The target is the DUF5655 domain-containing protein from an Acidobacteriota bacterium.

Target sequence: MTPRNYNRGMAGRECYHCKQWVEEGEQHDCWTTTEAALTEDLSEDLRDAWERLRETAVSFGDQRIYASHQSIMFSRRSCYFFVRPKRTFLELCVFLGRTLKAPQVRRVDRASKSKVVHIIQIRHRDEVEPPVTDWLLEAYELSEVLATKVHTKRAASKPKRRPKKRN

Starting binder, a minibinder of 79 residues: QEEDFLDFFDSLDDRAQALFVDVILSFDISVKDFVRIYRELRKRNPDASDFQVIQLVDRVLKNGRAEYFRGGKLFILPQ

Backbone model:
């Protein structure tokens, strides 16, 4: 096969990310996806949980909900959580300003000075309840607080220079 | 510096942040190790978007071709 490159001879290439063969001239963007595509194979229980989760998030207020790669993004001023639908669970990645100590949280990673990522797996609609929904609302509100924090921090640091009331 | 990598995440847009977390979860690596790989790939790809460089980190980790650190540098095996 040395004198013939089958990729050149077949007028195509293998996609780096999804490993699908992509013919020359074919539009292909496996990093672009839809919410429908990411949720089409969910079991009845997981779909029920997803619908309740989505409805809960919509109730918080203004935001964008869109899909990218393997995730469904929930964004106010910035993304406050995203969901990775899997075969047996919905994986929630929730950004908070503090570390949670709770059995629902499988993993915690500090992503930045202001954001800690918490990984939560949901298997049933009954798990879309407090405290999880409280944490999602906290994350939604954090995105607004962080957006205005520079202005608020400037004011707070001035009067707090002598937090004599503390100790 | 540890403070340097903590500023990295906030500099990303929403899509890049999600992909960053996806890679960390998929390969079970630390944020610090991710940023080290990212910075090496960024040196070779100065004009790429943040999202594109993170895609390269994903490729490197998925293919296993960046298993060699020599002299503190990440090496990508030829195709």
């Amino acid at each position: 096969m040395t004198p013939r490159n089958y990729n050149r001879g077949m007028a195509g290439r293998e996609c780096y990310h999804c490993k699908q063969w992509v013919e020359e001239g074919e539009q292909h963007d496996c990093w672009t996806t839809t919410e429908a595509a990411l949720t089409e194979d969910l079991s009845e229980d997981l779909r029920d949980a997803w619908e309740r989760l989505r409805e809960t998030a919509v109730s918080f207020g203004d935001q964008r909900i869109y899909a990218s790669h393997q995730s469904i993004m929930f964004s106010r001023r910035s993304c406050y959580f995203f969901v990775r639908p899997k075969r047996t669970f919905l994986e929630l990645c929730v950004f908070l300003g503090r570390t949670l100590k709770a059995p629902q949280v499988r993993r915690v990673d500090r992503a930045s000075k202001s954001k800690v990522v918490h990984i939560i797996q949901i298997r049933h609609r009954d798990e879309v309840e407090p405290p999880v929904t409280d944490w999602l609302l906290e994350a939604y509100e954090l995105s607004e607080v962080l957006a205005t924090k520079v202005h608020t921090k400037r004011a707070a640091s001035k009067p707090k220079r002598r937090p004599k009331k503390r100790n | 510096q540890e403070e340097d990598f903590l500023d990295f995440f906030d500099s990303l847009d929403d899509r890049a942040q999600a992909l960053f977390v996806d890679v960390i979860l998929s390969f079970d690596i630390s944020v610090k190790d991710f940023v080290r790989i990212y910075r090496e790939l960024r040196k070779r790809n100065p004009d790429a978007s943040d999202f594109q460089v993170i895609q390269l980190v994903d490729r490197v980790l998925k293919n296993g071709r960046a298993e060699y650190f020599r002299g503190g540098k990440l090496f990508i095996l030829p195709q």

Every structure here is a model, and every verdict on binding comes from a score computed on a predicted interface, not from a measurement.

Here's what Val21Ala does to this binder: it is predicted to lower affinity. Position 21 sits on the binder's second helix, where the baseline's valine rests against four target residues: Phe82, Cys93, Phe95 and Val117. The alanine keeps only Phe82. A likely reason is size: alanine is still nonpolar, but it is too small to fill the space that valine fills among these mostly greasy neighbors. The baseline stays as it is, with Val21.

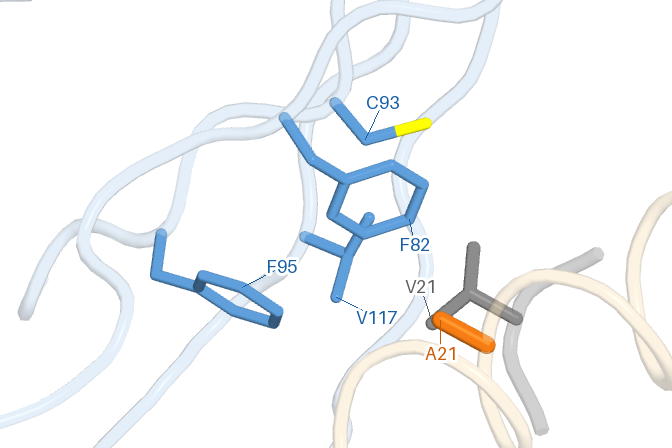
Close-up of Val21Ala, with the old side chain in gray, the new one in orange, and the target's Phe82, Cys93, Phe95 and Val117 in blue. Dashes in these pictures mark polar contacts in a single prediction; some don't hold up in repeat predictions, and the text doesn't count them.

If the binder undergoes Leu6Tyr, its complex with the target is predicted to form about as readily. Leu6 is on the first helix, lying against the target's Arg110, Ser112 and Lys113. Tyrosine touches the same three residues. Elsewhere, the binder's Asp7 loses its salt bridge with the target's Lys113, with no clear change in the prediction. Perhaps this spot accepts either side chain because its neighbors are a mix: the long carbon chains of arginine and lysine can lie against a greasy or an aromatic group. The replacement is not carried forward.

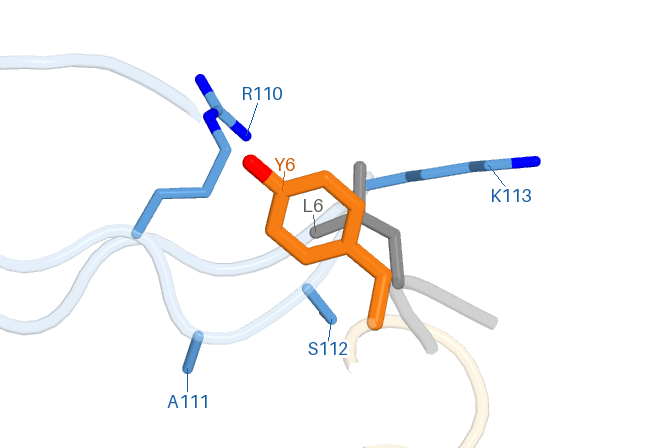
Close-up of Leu6Tyr, with the target's Arg110, Ala111, Ser112 and Lys113.

In comparison to the baseline, the binder carrying Leu25Val shows a predicted gain in affinity for the target. Position 25 lies further along the second helix. The leucine touches the target's Arg84, Arg107 and Ile119; the shorter valine keeps only Ile119. On that count alone we would expect a loss, but the whole binder also shifts in the model. Its neighbor Ile24 now makes a hydrogen bond from its backbone to the target's Arg107 and settles against the target's Asp109, while the Asp7 salt bridge with Lys113 disappears. The new contacts at Ile24 may account for the gain, though the contacts alone cannot settle it. Val25 is carried forward, and this variant becomes the baseline.

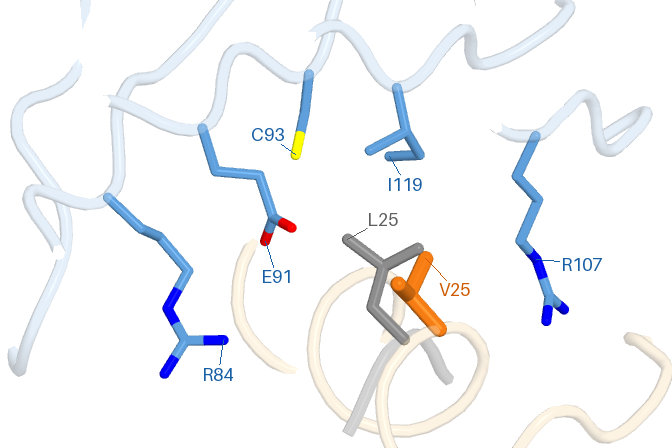
Close-up of Leu25Val, with the target's Arg84, Glu91, Cys93, Arg107 and Ile119.

Here's what Phe9Tyr does to this binder: it is predicted to lower affinity by a large margin. Phe9, on the first helix, sits against the target's Phe95, Ala111 and Ser112. Tyrosine touches the same three, and the Asp7 salt bridge with the target's Lys113 even returns. The contact list therefore doesn't explain the drop. One inference is that tyrosine's added hydroxyl, a polar group, is poorly suited to a spot lined by Phe95 and Ala111. The baseline keeps Phe9.

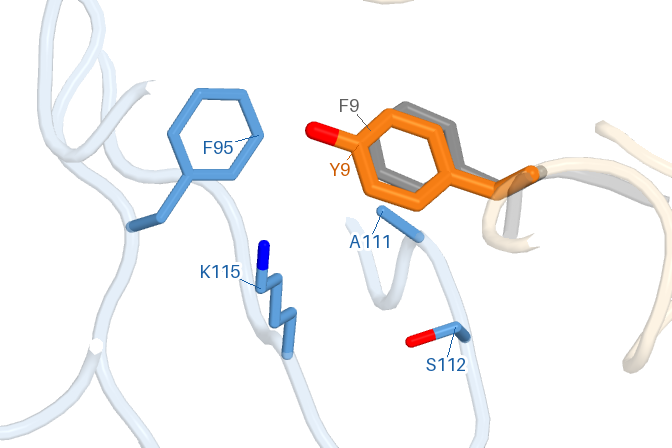
Close-up of Phe9Tyr, with the target's Phe95, Ala111, Ser112 and Lys115.

If the binder undergoes Val21Asn, its complex with the target is predicted to form far less readily. We are back at position 21, where valine meets the target's Phe82, Cys93, Phe95 and Val117. For asparagine, the model offers no placement reliable enough to read contacts from, so we cannot say what the new side chain touches. The chemistry still suggests a reason: asparagine is close to valine in size but polar, and its amide would find little to satisfy it among such greasy neighbors. Val21 stays in the baseline.

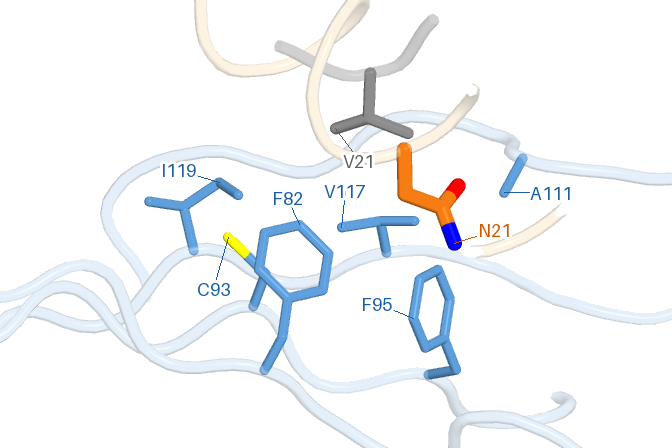
Close-up of Val21Asn, with the target's Phe82, Cys93, Phe95, Ala111, Val117 and Ile119.

In comparison to the baseline, the binder carrying Ala18Gly shows a large predicted loss of affinity for the target. Ala18 is in the middle of the second helix, with its small methyl group against the target's Met73 and Phe82. Glycine has no side chain to offer, and only grazes Met73, Cys79 and Phe82. The binder shifts, and its Arg15 no longer rests against the target's Ser68. Glycine also makes helices more flexible, which may add to the harm on a helix that carries so many contacts. The baseline is unchanged.

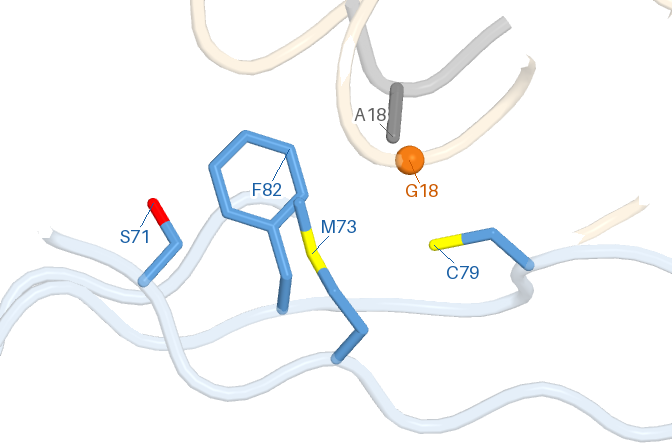
Close-up of Ala18Gly, with the target's Ser71, Met73, Cys79 and Phe82.

Here's what Asp22Glu does to this binder: it is predicted to leave affinity about the same. Asp22, on the second helix, forms a salt bridge with the target's Arg84, although the target's Glu91, of like charge, is also close. The longer glutamate still lies against Arg84 and gains a hydrogen bond to the target's Ser71, but the salt bridge is no longer seen, and the binder shifts. Both side chains carry a negative charge beside an arginine, which may be why the swap matters little. Asp22 remains in the baseline.

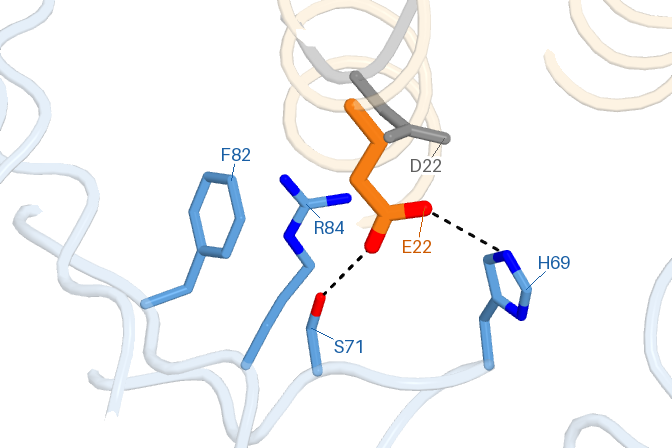
Close-up of Asp22Glu, with the target's His69, Ser71, Phe82 and Arg84.

If the binder undergoes Asp14Asn, its complex with the target is predicted to form far less readily. Asp14 is near the start of the second helix. It hydrogen-bonds to the target's Ser75 and to the backbone of Cys79, and lies against Ser78 and Cys79. Asparagine keeps both hydrogen bonds but loses the packing. The binder also shifts: Asp7 regains its salt bridge with the target's Lys113, while Arg59 leaves the target's Tyr16. Asparagine is nearly the same size as aspartate but has no charge, so the missing negative charge is a reasonable suspect. The baseline keeps Asp14.

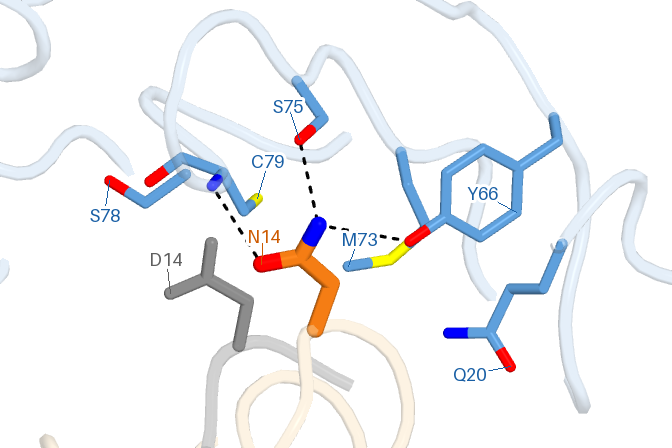
Close-up of Asp14Asn, with the target's Gln20, Tyr66, Met73, Ser75, Ser78 and Cys79.

In comparison to the baseline, the binder carrying Glu3Asp shows no clear predicted change in affinity for the target. Glu3 is near the start of the first helix and has no lasting contact with the target. Aspartate, with the same charge and a shorter chain, only grazes the target's Lys113. The binder shifts a little, and its Phe51 comes away from the target's Trp31. A mild swap at a position that does little at the interface would be expected to matter little. Glu3 stays.

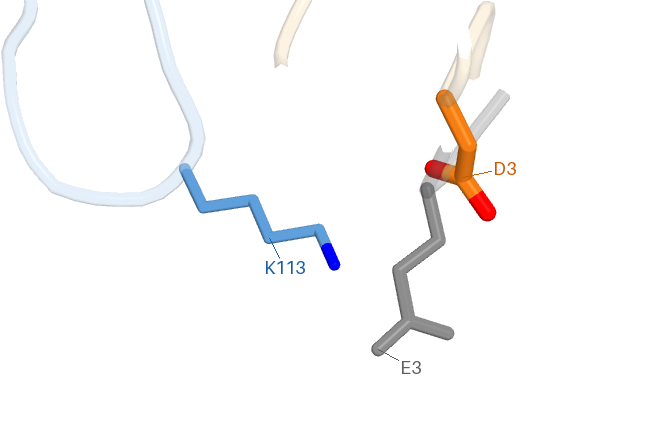
Close-up of Glu3Asp, with the target's Lys113.

Here's what Asp14Gln does to this binder: it is predicted to lower affinity. Glutamine is longer than the baseline's aspartate, and it reaches the target's Tyr66 with a new hydrogen bond. It keeps the one to Ser75 and the packing against Ser78 and Cys79, but gives up the hydrogen bond to the Cys79 backbone. Elsewhere, the binder's Arg59 settles against the target's Lys19. Like asparagine, glutamine is neutral, so extra reach does not seem to make up for the lost charge. Asp14 remains.

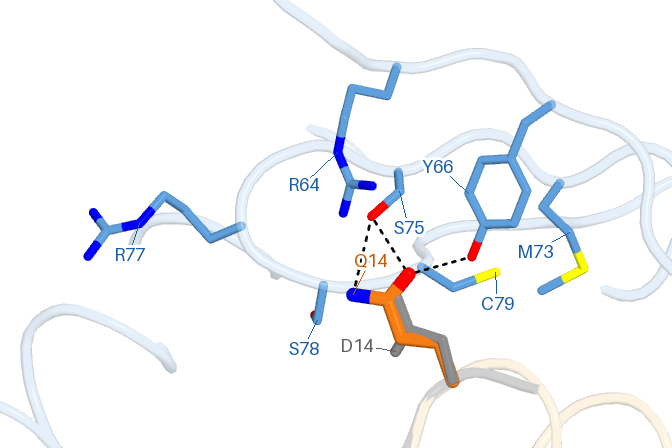
Close-up of Asp14Gln, with the target's Arg64, Tyr66, Met73, Ser75, Arg77, Ser78 and Cys79.

If the binder undergoes Asp14Glu, its complex with the target is predicted to form more readily. Glutamate forms a salt bridge with the target's Arg64, hydrogen-bonds to Tyr66 and Ser75, and keeps the hydrogen bond to the Cys79 backbone. It also lies against Met73 and Cys79, though no longer against Ser78. Set beside the two neutral variants, this suggests that the site favors a negative charge, and that glutamate's extra length helps to place it. Glu14 is carried forward alongside Val25, and the pair forms the new baseline.

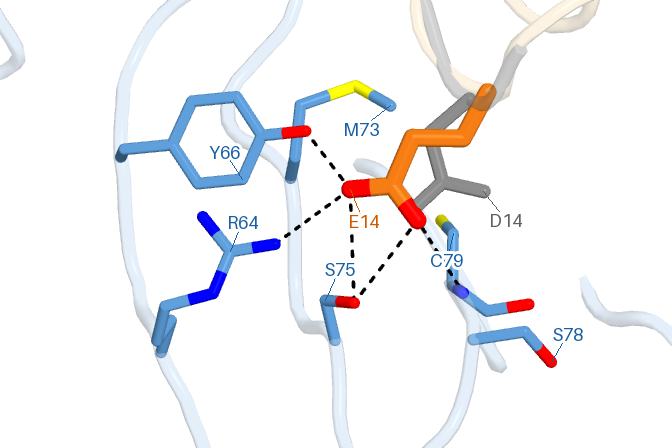
Close-up of Asp14Glu, with the target's Arg64, Tyr66, Met73, Ser75, Ser78 and Cys79.

In comparison to the baseline, the binder carrying Asp22Glu shows no clear predicted change in affinity for the target. This is a replacement we have met before, now alongside Glu14. Asp22 again pairs with the target's Arg84 through a salt bridge. Glutamate stays against Arg84 and a hydrogen bond runs from the binder's backbone to that same arginine, but the salt bridge is not seen. The result agrees with the earlier one: either acid seems to serve beside Arg84. The baseline keeps Asp22.

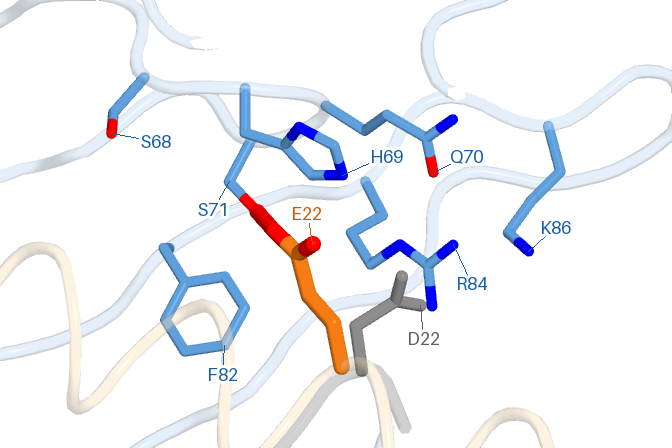
Close-up of Asp22Glu, with the target's Ser68, His69, Gln70, Ser71, Phe82, Arg84 and Lys86.

Here's what Gln55Lys does to this binder: it is predicted to leave affinity about the same. Gln55 is on the fourth helix, where it just grazes the target's His17 and Cys30. Lysine rests more firmly against His17. The binder shifts, Arg15 gains a salt bridge with the target's Asp29, and Phe51 reaches the target's His69. These gains bring no clear predicted benefit, and the contacts don't say why. Gln55 stays.

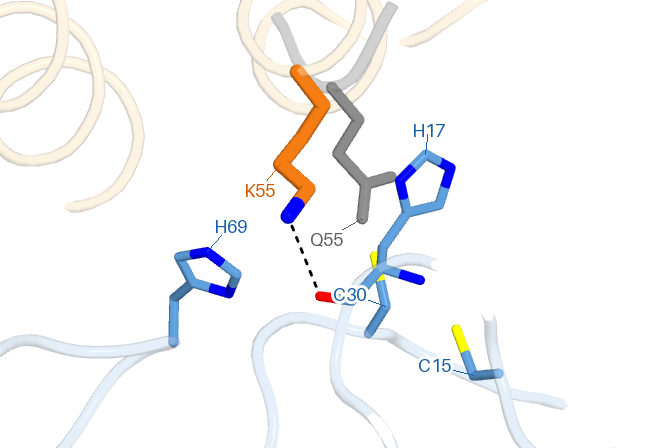
Close-up of Gln55Lys, with the target's Cys15, His17, Cys30 and His69.

If the binder undergoes Asp58Tyr, its complex with the target is predicted to form about as readily. Asp58, also on the fourth helix, lies against the target's His17. The larger, aromatic tyrosine finds no lasting contact at all. Losing this single contact appears to cost little, which suggests that it contributes little. The baseline is unchanged.

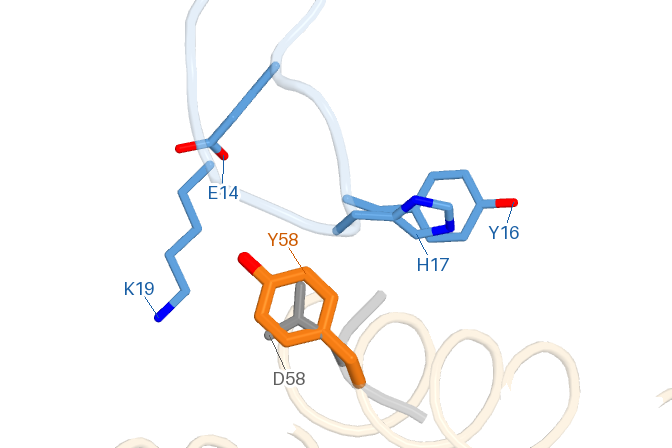
Close-up of Asp58Tyr, with the target's Glu14, Tyr16, His17 and Lys19.

In comparison to the baseline, the binder carrying Leu6Tyr shows no clear predicted change in affinity for the target. This repeats an earlier replacement, now with Val25 and Glu14 in place. Leucine and tyrosine again touch the same target residues, Arg110, Ser112 and Lys113. The first helix seems to tolerate either side chain here, and Leu6 stays.

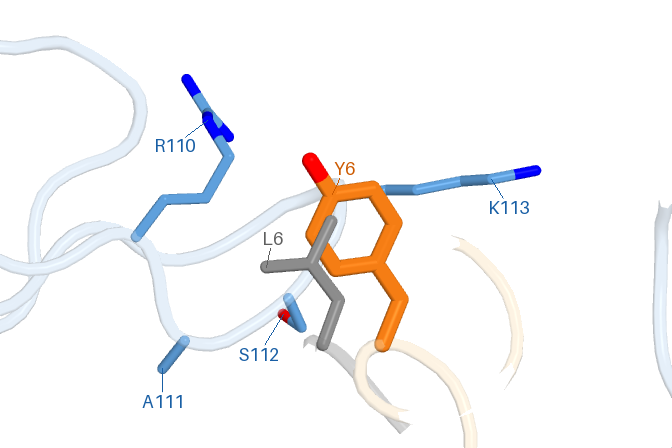
Close-up of Leu6Tyr, with the target's Arg110, Ala111, Ser112 and Lys113.

The best design is therefore the starting binder with two replacements, Leu25Val and Asp14Glu. It is predicted to bind far better than the start.

Final binder: QEEDFLDFFDSLDERAQALFVDVIVSFDISVKDFVRIYRELRKRNPDASDFQVIQLVDRVLKNGRAEYFRGGKLFILPQ

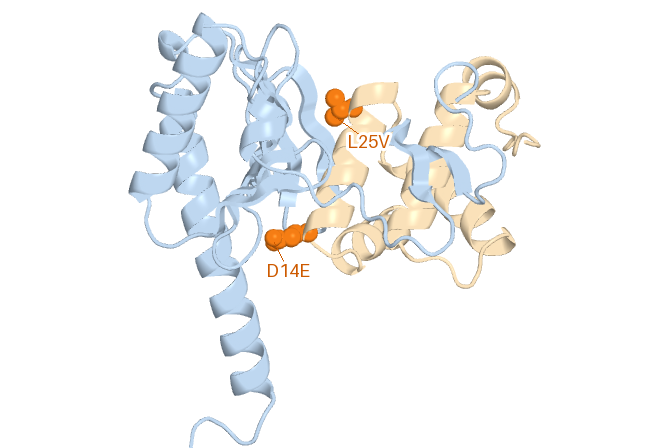
The whole final complex, with the target in pale blue, the binder in pale orange, and the side chains that differ from the start as orange spheres.

What does this target want from a binder? The predictions favor a second helix that does most of the work. At position 14 they favor a negative charge with some reach: glutamate, which meets the target's Arg64, Tyr66 and Ser75, does better than aspartate, and both do better than neutral asparagine or glutamine. At position 21 they favor a greasy side chain of valine's size against the target's Phe82, Cys93 and Val117; alanine is too small and asparagine too polar. At position 18 they favor alanine over glycine beside Met73 and Phe82, while anything larger is untested. At position 22, either acid suits Arg84.

On the first helix, position 9 favors phenylalanine against the target's Phe95 and Ala111, and even one added hydroxyl is predicted to be costly. Position 6 accepts leucine or tyrosine. At position 25, valine is predicted to beat leucine, but the binder shifts at the same time, so the lesson there is less certain than the outcome.

Positions 3, 55 and 58 seem to matter little for the replacements tried. What the predictions advise against is putting polar groups into the greasy patch, trimming the side chains that fill it, and removing the negative charge that faces Arg64. They also warn against judging a variant by counting its contacts: Phe9Tyr keeps every contact of its own and still fares far worse, while Leu25Val gives up two and fares better.